User: The target is large ribosomal subunit protein bL17 from Orientia tsutsugamushi.

Target sequence: MRHRVSGRKLNRTTSHLLAMLANMSVSLIQHEQINTTLPKAKELRPFVEKLITVAKKGNLNARRYLISKIKNEIAVEKLMTTLAPRYAERHGGYIRILKAGFRYGDMAPMAYIEFVDRNIESKGKEFKALKNDARNAKLIAEQSN

Starting nanobody, numbered sequentially along the chain: ELQLVESGGGLVQAGGSLTVSCAASGRTISDFTMAWSRQAPGKERELVAGIFDDDTTEYADTVKGRFTISRDNAKNTLYLQMNSLKPEDTAMYYCAAIDMYGRSRYPEDTYWGQGTQVTVSG

Here is the predicted structure of the unmutated complex.
Amino acid sequence: MRHRVSGRKLNRTTSHLLAMLANMSVSLIQHEQINTTLPKAKELRPFVEKLITVAKKGNLNARRYLISKIKNEIAVEKLMTTLAPRYAERHGGYIRILKAGFRYGDMAPMAYIEFVDRNIESKGKEFKALKNDARNAKLIAEQSN
Amino acid sequence: ELQLVESGGGLVQAGGSLTVSCAASGRTISDFTMAWSRQAPGKERELVAGIFDDDTTEYADTVKGRFTISRDNAKNTLYLQMNSLKPEDTAMYYCAAIDMYGRSRYPEDTYWGQGTQVTVSG
């Protein structure tokens, strides 16, 4: 409703939004936290939460759906093998958004968007790589101020 | 289409107070994140204060404790109360509105007013 693309044949605002969300989803899945504008984070949250809900089904149809939406096999693999099991007992609410100030110049409101419980579920032997992501997020937040 | 008009600027003595206003028309500001920025002569524009669509606020360190951002959605107006003014606060003050449902384009559908001058003497 907010955007009606004019002057474009099949290039609708919805199509460009979906492409942006797919690319951002891959980044969020890989890093489990990303910094972006607050409007983009609010658009991304329901999109990625749907991907998790579908991934939790664990079947071939779920895999096909995920590939059709984000077109990245590595991200789909992580969704299905790591993230879906992590949130198996949670019903929605897999993603949180943290306000991160305003971007210099254009005053864009900024945010971190991240998976809930990313550090708790990954604690242990494999957590060292993910722990660096959490540390980097703290550094980015301090840098935004 | 959203339009923003700032007012309330003027000359004030150091230590004084001033309120600047930003009247919005064409759309309601309740769904926007709003901000005040300022630009002093020879300097880059900088954030002064922001108020998110959920009324959470943020302030530049240089104005914390002295300035208060607020809005009145019924009057479709954004305010900046400036207390304990210093000569360093002298600048053109701009109102900004960021569409919270905007696209990924850069900038994120930001609307700007033309500004109101605040001059602090002494």
């Amino acid at each position: 409703m907010r955007h009606r693309v004019s002057g474009r044949k099949l290039n609708r605002t919805t199509s460009h939004l979906l492409a942006m969300l797919a690319n951002m989803s891959v980044s969020l899945i890989q890093h489990e936290q990303i910094n972006t504008t607050l409007p983009k984070a609010k658009e991304l949250r329901p999109f990625v939460e749907k991907l998790i809900t579908v991934a939790k089904k664990g079947n071939l149809n779920a895999r096909r759906y995920l590939i059709s939406k984000i077109k990245n096999e590595i991200a789909v693999e992580k969704l299905m093998t790591t993230l879906a099991p992590r949130y198996a007992e949670r019903h929605g609410g897999y993603i949180r958004i943290l306000k991160a100030g305003f971007r210099y110049g254009d005053m864009a409101p900024m945010a971190y968007i991240e998976f809930v419980d990313r550090n708790i579920e990954s604690k242990g032997k494999e957590f060292k790589a993910l722990k660096n992501d959490a540390r980097n997020a703290k550094l980015i937040a301090e840098q935004s101020n | 289409e959203l339009q923003l008009v700032e007012s309330g600027g003027g000359l004030v003595q150091a230590g004084g107070s001033l309120t600047v206003s930003c009247a919005a028309s064409g759309r309601t500001i309740s769904d926007f994140t709003m901000a005040w920025s300022r630009q002093a002569p020879g300097k880059e524009r900088e954030l002064v204060a922001g108020i998110f669509d959920d009324d959470t606020t943020e302030y530049a360190d240089t104005v914390k404790g002295r300035f208060t951002i607020s809005r009145d959605n019924a009057k479709n107006t954004l305010y900046l109360q400036m207390n304990s003014l210093k000569p360093e606060d002298t600048a053109m003050y701009y109102c900004a509105a960021i569409d919270m449902y905007g696209r990924s384009r850069y900038p994120e559908d930001t609307y700007w007013g033309q500004g109101t001058q605040v001059t602090v003497s002494g």

Expert: Every structure and binding outcome here is a prediction, and none is measured.

User: With Asp54Trp, Ile98Val and Tyr101Glu, would the nanobody hold the target more firmly?

Expert: No, the prediction is less firmly. Neither the start nor this mutant, edited in CDR2 and CDR3, docks reliably, so contacts cannot explain the drop. The start remains the reference, the best design so far.

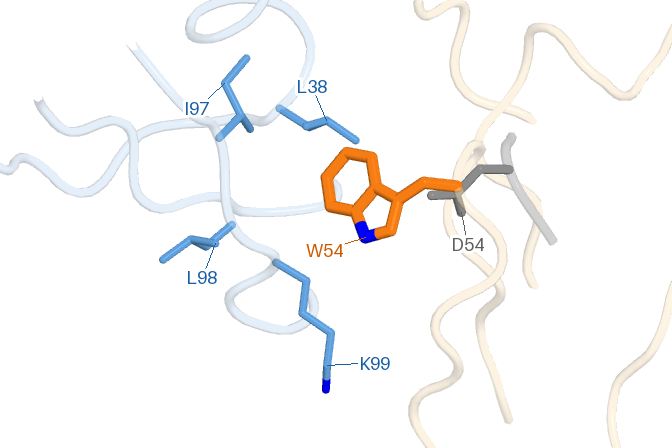
Asp54Trp is shown with the old side chain in gray, the new in orange, and target Leu38, Ile97, Leu98 and Lys99 in blue. The close-ups each come from a single predicted structure, whose polar contacts are dashed; the description keeps to bonds found in a majority of the models.

User: What is the expected affinity change for Thr56Asp?

Expert: An increase. A credible pose emerges, with Asp56 in CDR2 forming a salt bridge to target Lys99. Neutral threonine cannot supply that charge pairing, which plausibly anchors the loop. This mutant becomes the reference.

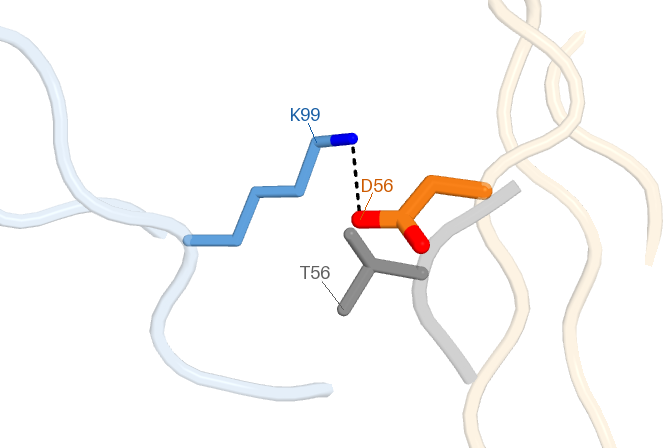
Thr56Asp is shown with target Lys99.

User: Thr33Ala, Met100Lys and Arg105Asn: keep or toss?

Expert: Toss; predicted binding worsens. In CDR1, Ala33 retains threonine's contact with target Pro109 but loses Phe102. In CDR3, Met100 rests against target Leu38, Pro39, Lys42 and Pro109, whereas lysine only grazes Pro39. Asn105 gives up arginine's hydrogen bond to target His16. The pose moves, and new contacts elsewhere apparently fail to compensate.

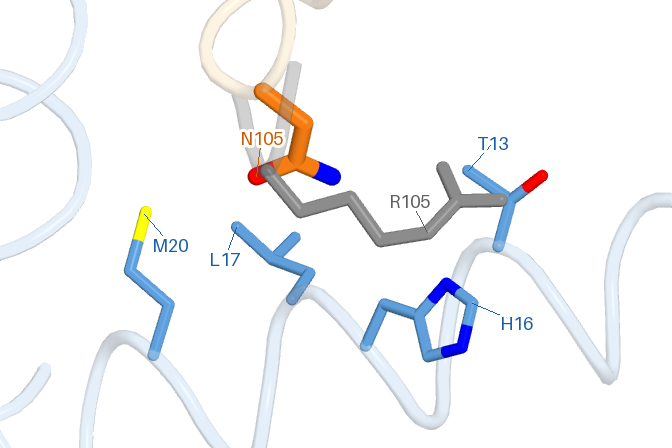
Arg105Asn is shown with target Thr13, His16, Leu17 and Met20.

User: Do Thr33Ala, Ile98Met and Arg105Tyr make a better binder?

Expert: Yes, as modelled, and all three enter the reference. Ala33 again keeps only target Pro109. In CDR3, Met98 lies against target Ala108 and Pro109, where isoleucine meets Met107 and Pro109, and Tyr105 trades target His16 for Leu17. The binder resettles, bringing its Ala35 and Ser37 onto target Met107 and its Phe52 onto target Gly101. A better nonpolar fit may be responsible, though no single edit can take the credit.

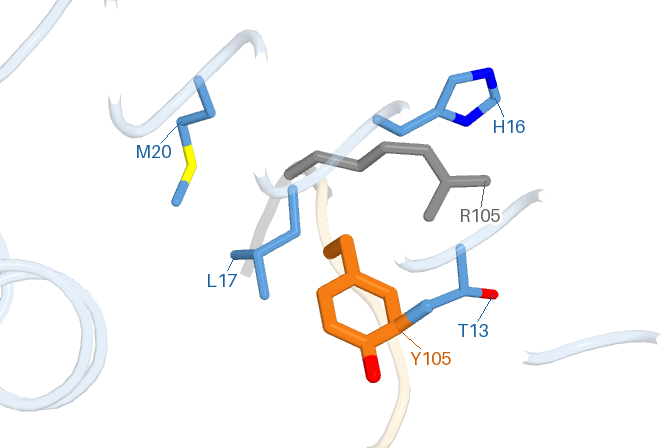
Arg105Tyr is shown with target Thr13, His16, Leu17 and Met20.

User: True or false: Gly50Leu with Glu108His weakens binding.

Expert: True, the predicted loss is large, and the reference stands. Gly50 in CDR2 only brushes target Phe102, and Glu108 in CDR3 has no steady partner, yet the mutant cannot be placed reliably. Leucine may crowd a space that suits glycine, but the edits are not separated.

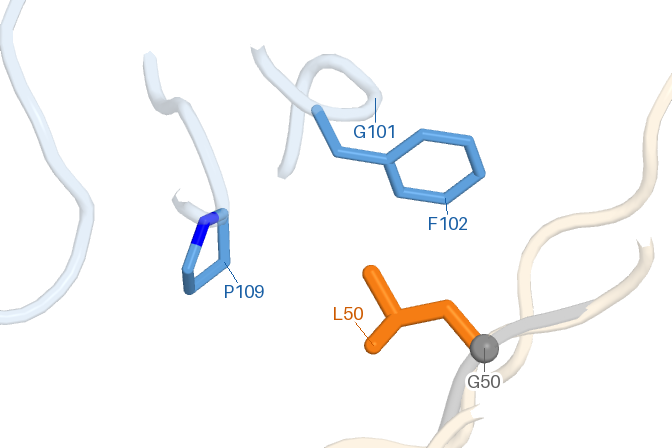
Gly50Leu is shown with target Gly101, Phe102 and Pro109, the old binder overlaid on the new pose.

User: Would Tyr105Asp with Tyr106Gly give a firmer hold?

Expert: No, the computed hold is about the same, so neither is kept. Asp105 replaces tyrosine's packing against target Leu17 with salt bridges to Lys40 and Lys138, while Gly106 loses a hydrogen bond and packing with target His16. The binder repositions and picks up target Arg4, so gains may offset losses.

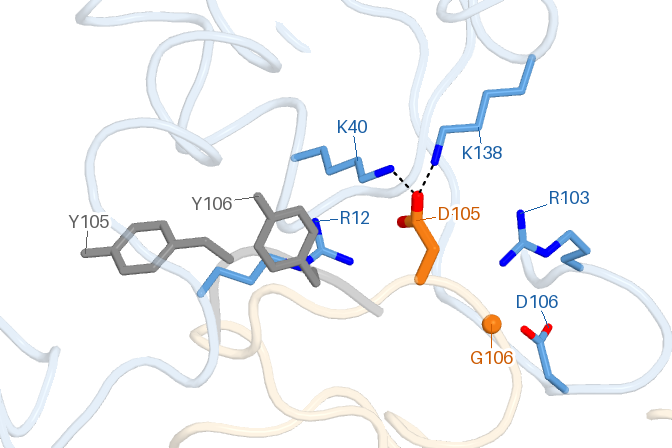
Tyr105Asp and Tyr106Gly are shown with target Arg12, Lys40, Arg103, Asp106 and Lys138, the old binder overlaid on the new pose.

User: What affinity change is expected from Met100Lys alone?

Expert: A decrease, so methionine stays. It nestles against target Leu38, Pro39 and Lys42, while lysine scarcely reaches Pro39. The pose changes too, separating binder Ser37 from target Met107 and binder Trp112 from target Asp106. A positive charge probably suits this patch poorly, since it is nonpolar and bordered by another lysine.

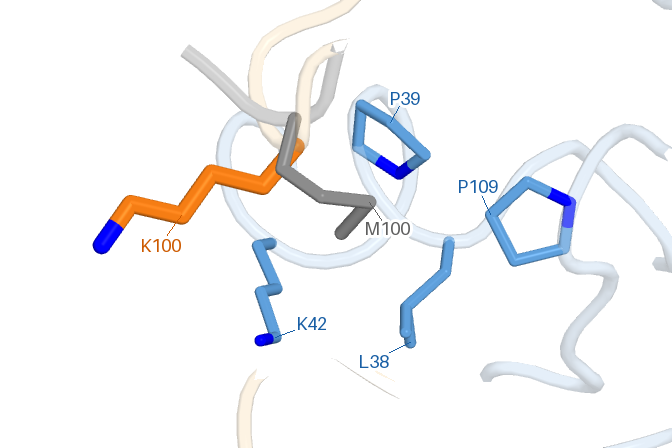
Met100Lys is shown with target Leu38, Pro39, Lys42 and Pro109.

User: Keep or toss Ala33Tyr with Asp56Gln?

Expert: Toss; modelled binding is far worse, with no dependable pose. Glutamine lacks the charge for Asp56's salt bridge to target Lys99, and tyrosine may be too bulky where Ala33 meets target Pro109. Either edit or both could be responsible.

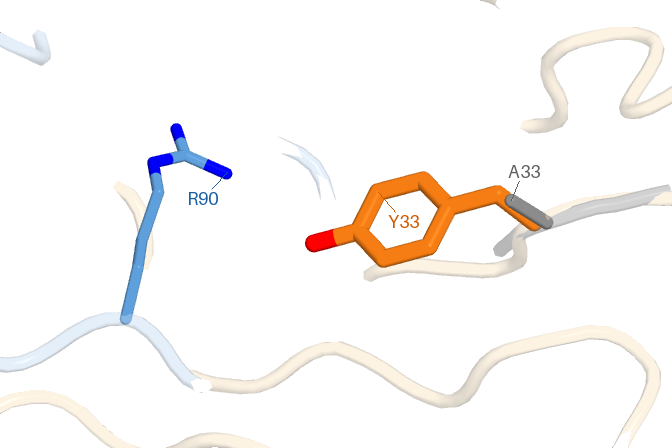
Ala33Tyr is shown with target Arg90, the old binder overlaid on the new pose.

User: Does Asp99Leu improve the binder?

Expert: No, predicted binding is much the same, and Asp99 stays. Either side chain at this CDR3 position only skims target Pro39, which may be why its chemistry matters little. Added contacts elsewhere, including binder Met98 against target Pro39, bring no clear benefit.

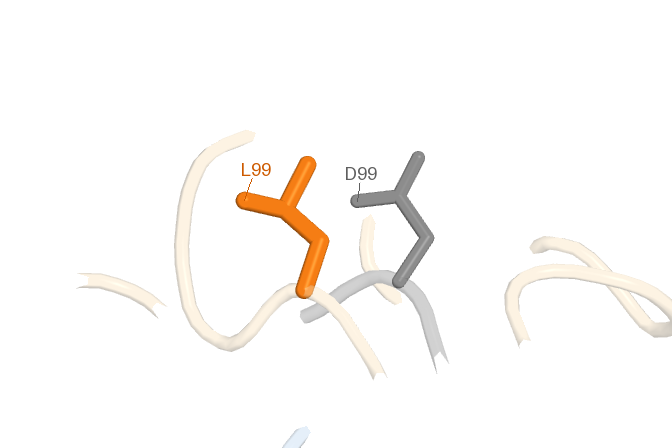
Asp99Leu is shown with no target residue close enough to draw.

User: True or false: Asp31Thr, Glu108Gly and Thr110Ile together weaken binding.

Expert: True, by prediction, so they are dropped. Binder positions 31, in CDR1, and 108 lack steady contacts before and after. In CDR3, Thr110 hydrogen-bonds to the backbone of target Asp106; isoleucine touches Asp106 and Ala108 but has no hydroxyl for that bond. This loss may contribute, as may a shift that takes binder Tyr105 off target Leu17.

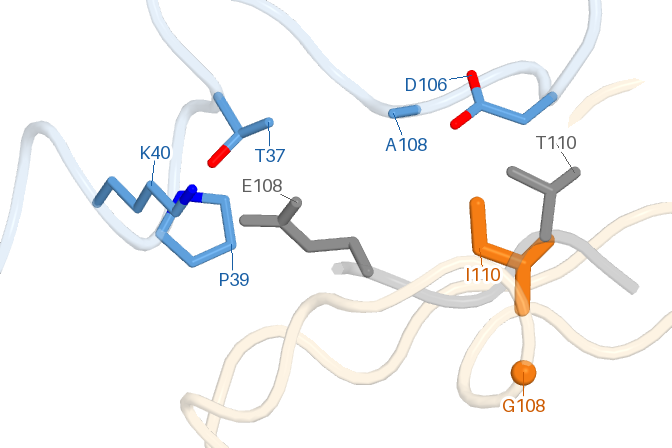
Thr110Ile and Glu108Gly are shown with target Thr37, Pro39, Lys40, Asp106 and Ala108.

User: Would Met98Asp tighten the grip?

Expert: No, the expected grip is far weaker, and the reference is unchanged. Met98 sits against target Ala108 and Pro109, whereas the aspartate mutant has no trustworthy pose. Burying a carboxylate on that nonpolar surface would probably strip away its water without offering a partner.

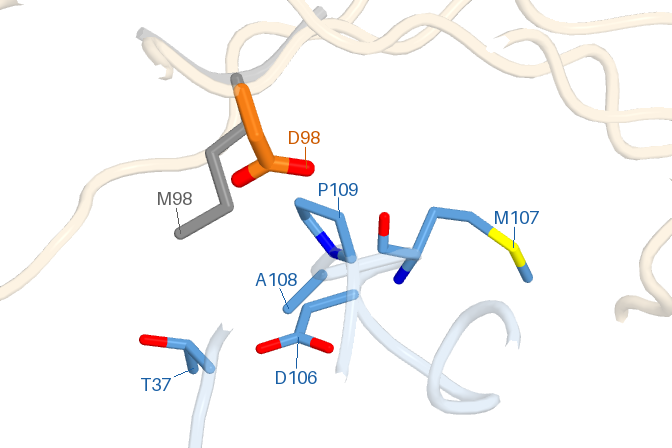
Met98Asp is shown with target Thr37, Asp106, Met107, Ala108 and Pro109.

User: What is the expected affinity change for Asp55Gly with Met100Val?

Expert: An increase, and both join the reference. Position 55 in CDR2 has no steady target contact either way, and Val100 meets target Leu38, Pro39 and Lys42 just as methionine does. The contacts therefore do not explain the gain. Valine may lose less freedom on binding, or glycine may ease the loop's turn.

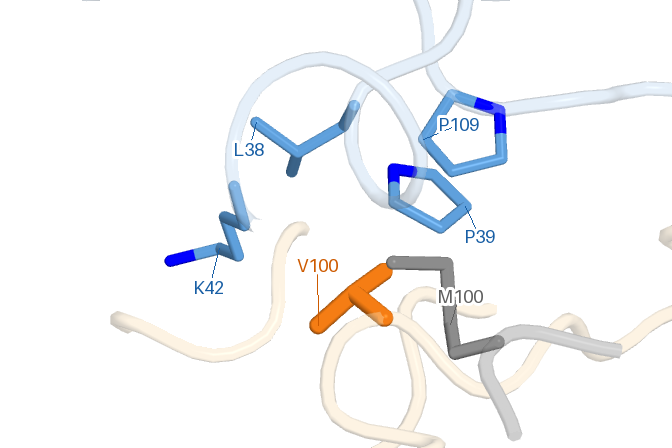
Met100Val is shown with target Leu38, Pro39, Lys42 and Pro109.

User: Val100Lys, Tyr105Asn and Tyr106Leu: keep or toss?

Expert: Toss; computed binding falls sharply. Lys100 gives up valine's packing and hardly touches target Pro39, echoing the earlier lysine mutants. Asn105 hydrogen-bonds to target Thr13 instead of lying against Thr13 and Leu17. As the binder moves, its residue 106 goes from brushing target Arg12 to leaning on Arg4. Lysine is a likely contributor, but its share is unknown.

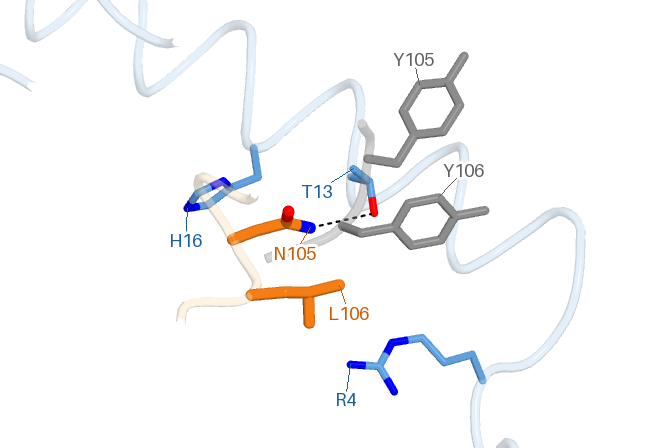
Tyr105Asn and Tyr106Leu are shown with target Arg4, Thr13 and His16, the old binder overlaid on the new pose.

User: True or false: Tyr105Met makes a weaker binder.

Expert: False; predicted binding barely shifts, and tyrosine stays. Methionine keeps the contact with target Thr13 but not Leu17, while other contacts come and go. The aromatic ring appears dispensable here.

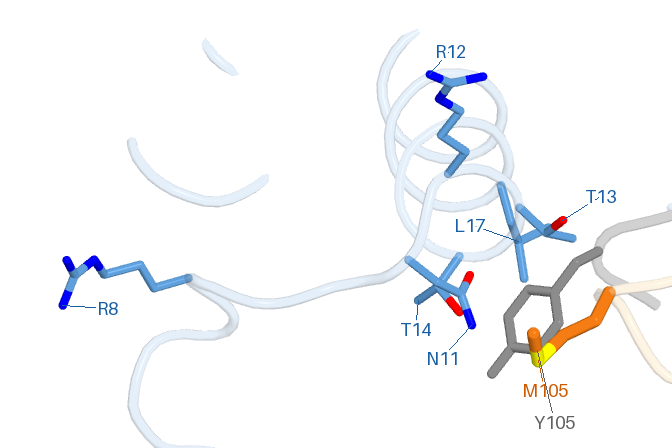
Tyr105Met is shown with target residues including Arg12, Thr13, Thr14 and Leu17.

User: Which design is best overall?

Expert: The one carrying Thr33Ala, Asp55Gly, Thr56Asp, Ile98Met, Met100Val and Arg105Tyr. It is predicted to bind far better than the start, with moderate confidence in its interface.

Final sequence: ELQLVESGGGLVQAGGSLTVSCAASGRTISDFAMAWSRQAPGKERELVAGIFDDGDTEYADTVKGRFTISRDNAKNTLYLQMNSLKPEDTAMYYCAAMDVYGRSYYPEDTYWGQGTQVTVSG

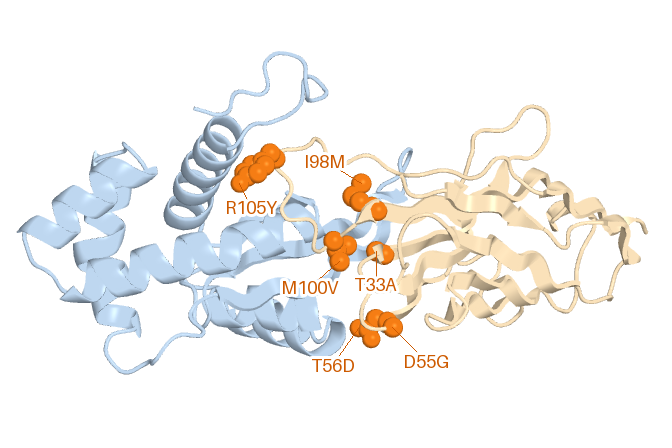
The final complex is shown with the target pale blue, the binder pale orange, and side chains that differ from the start as orange spheres.

User: What does this target want from a binder?

Expert: The predictions favor a nonpolar core edged with acidic side chains. Binder positions 98 and 100 suit hydrophobic residues, with Met98 on target Pro39, Ala108 and Pro109, and Val100 on target Leu38, Pro39 and Lys42. A small residue fits at binder position 33. Binder Ala35, Leu47, Phe52 and Trp112, never edited, cover the surface around target Phe102 and Met107.

Among the acids, binder Asp56 paired with target Lys99 has the clearest support. In the final model, binder Asp53, Asp54 and Glu108 also pair with target Lys42, Lys99 and Lys40 respectively, and binder Thr110 hydrogen-bonds to the target backbone. Binder positions 99 and 105 allow some variety.

The predictions disfavor charge in the binder's core, specifically aspartate at 98 and lysine at 100. Bulky residues at 33 or 50 and loss of the hydroxyl at 110 also look risky, though that evidence comes only from combined edits.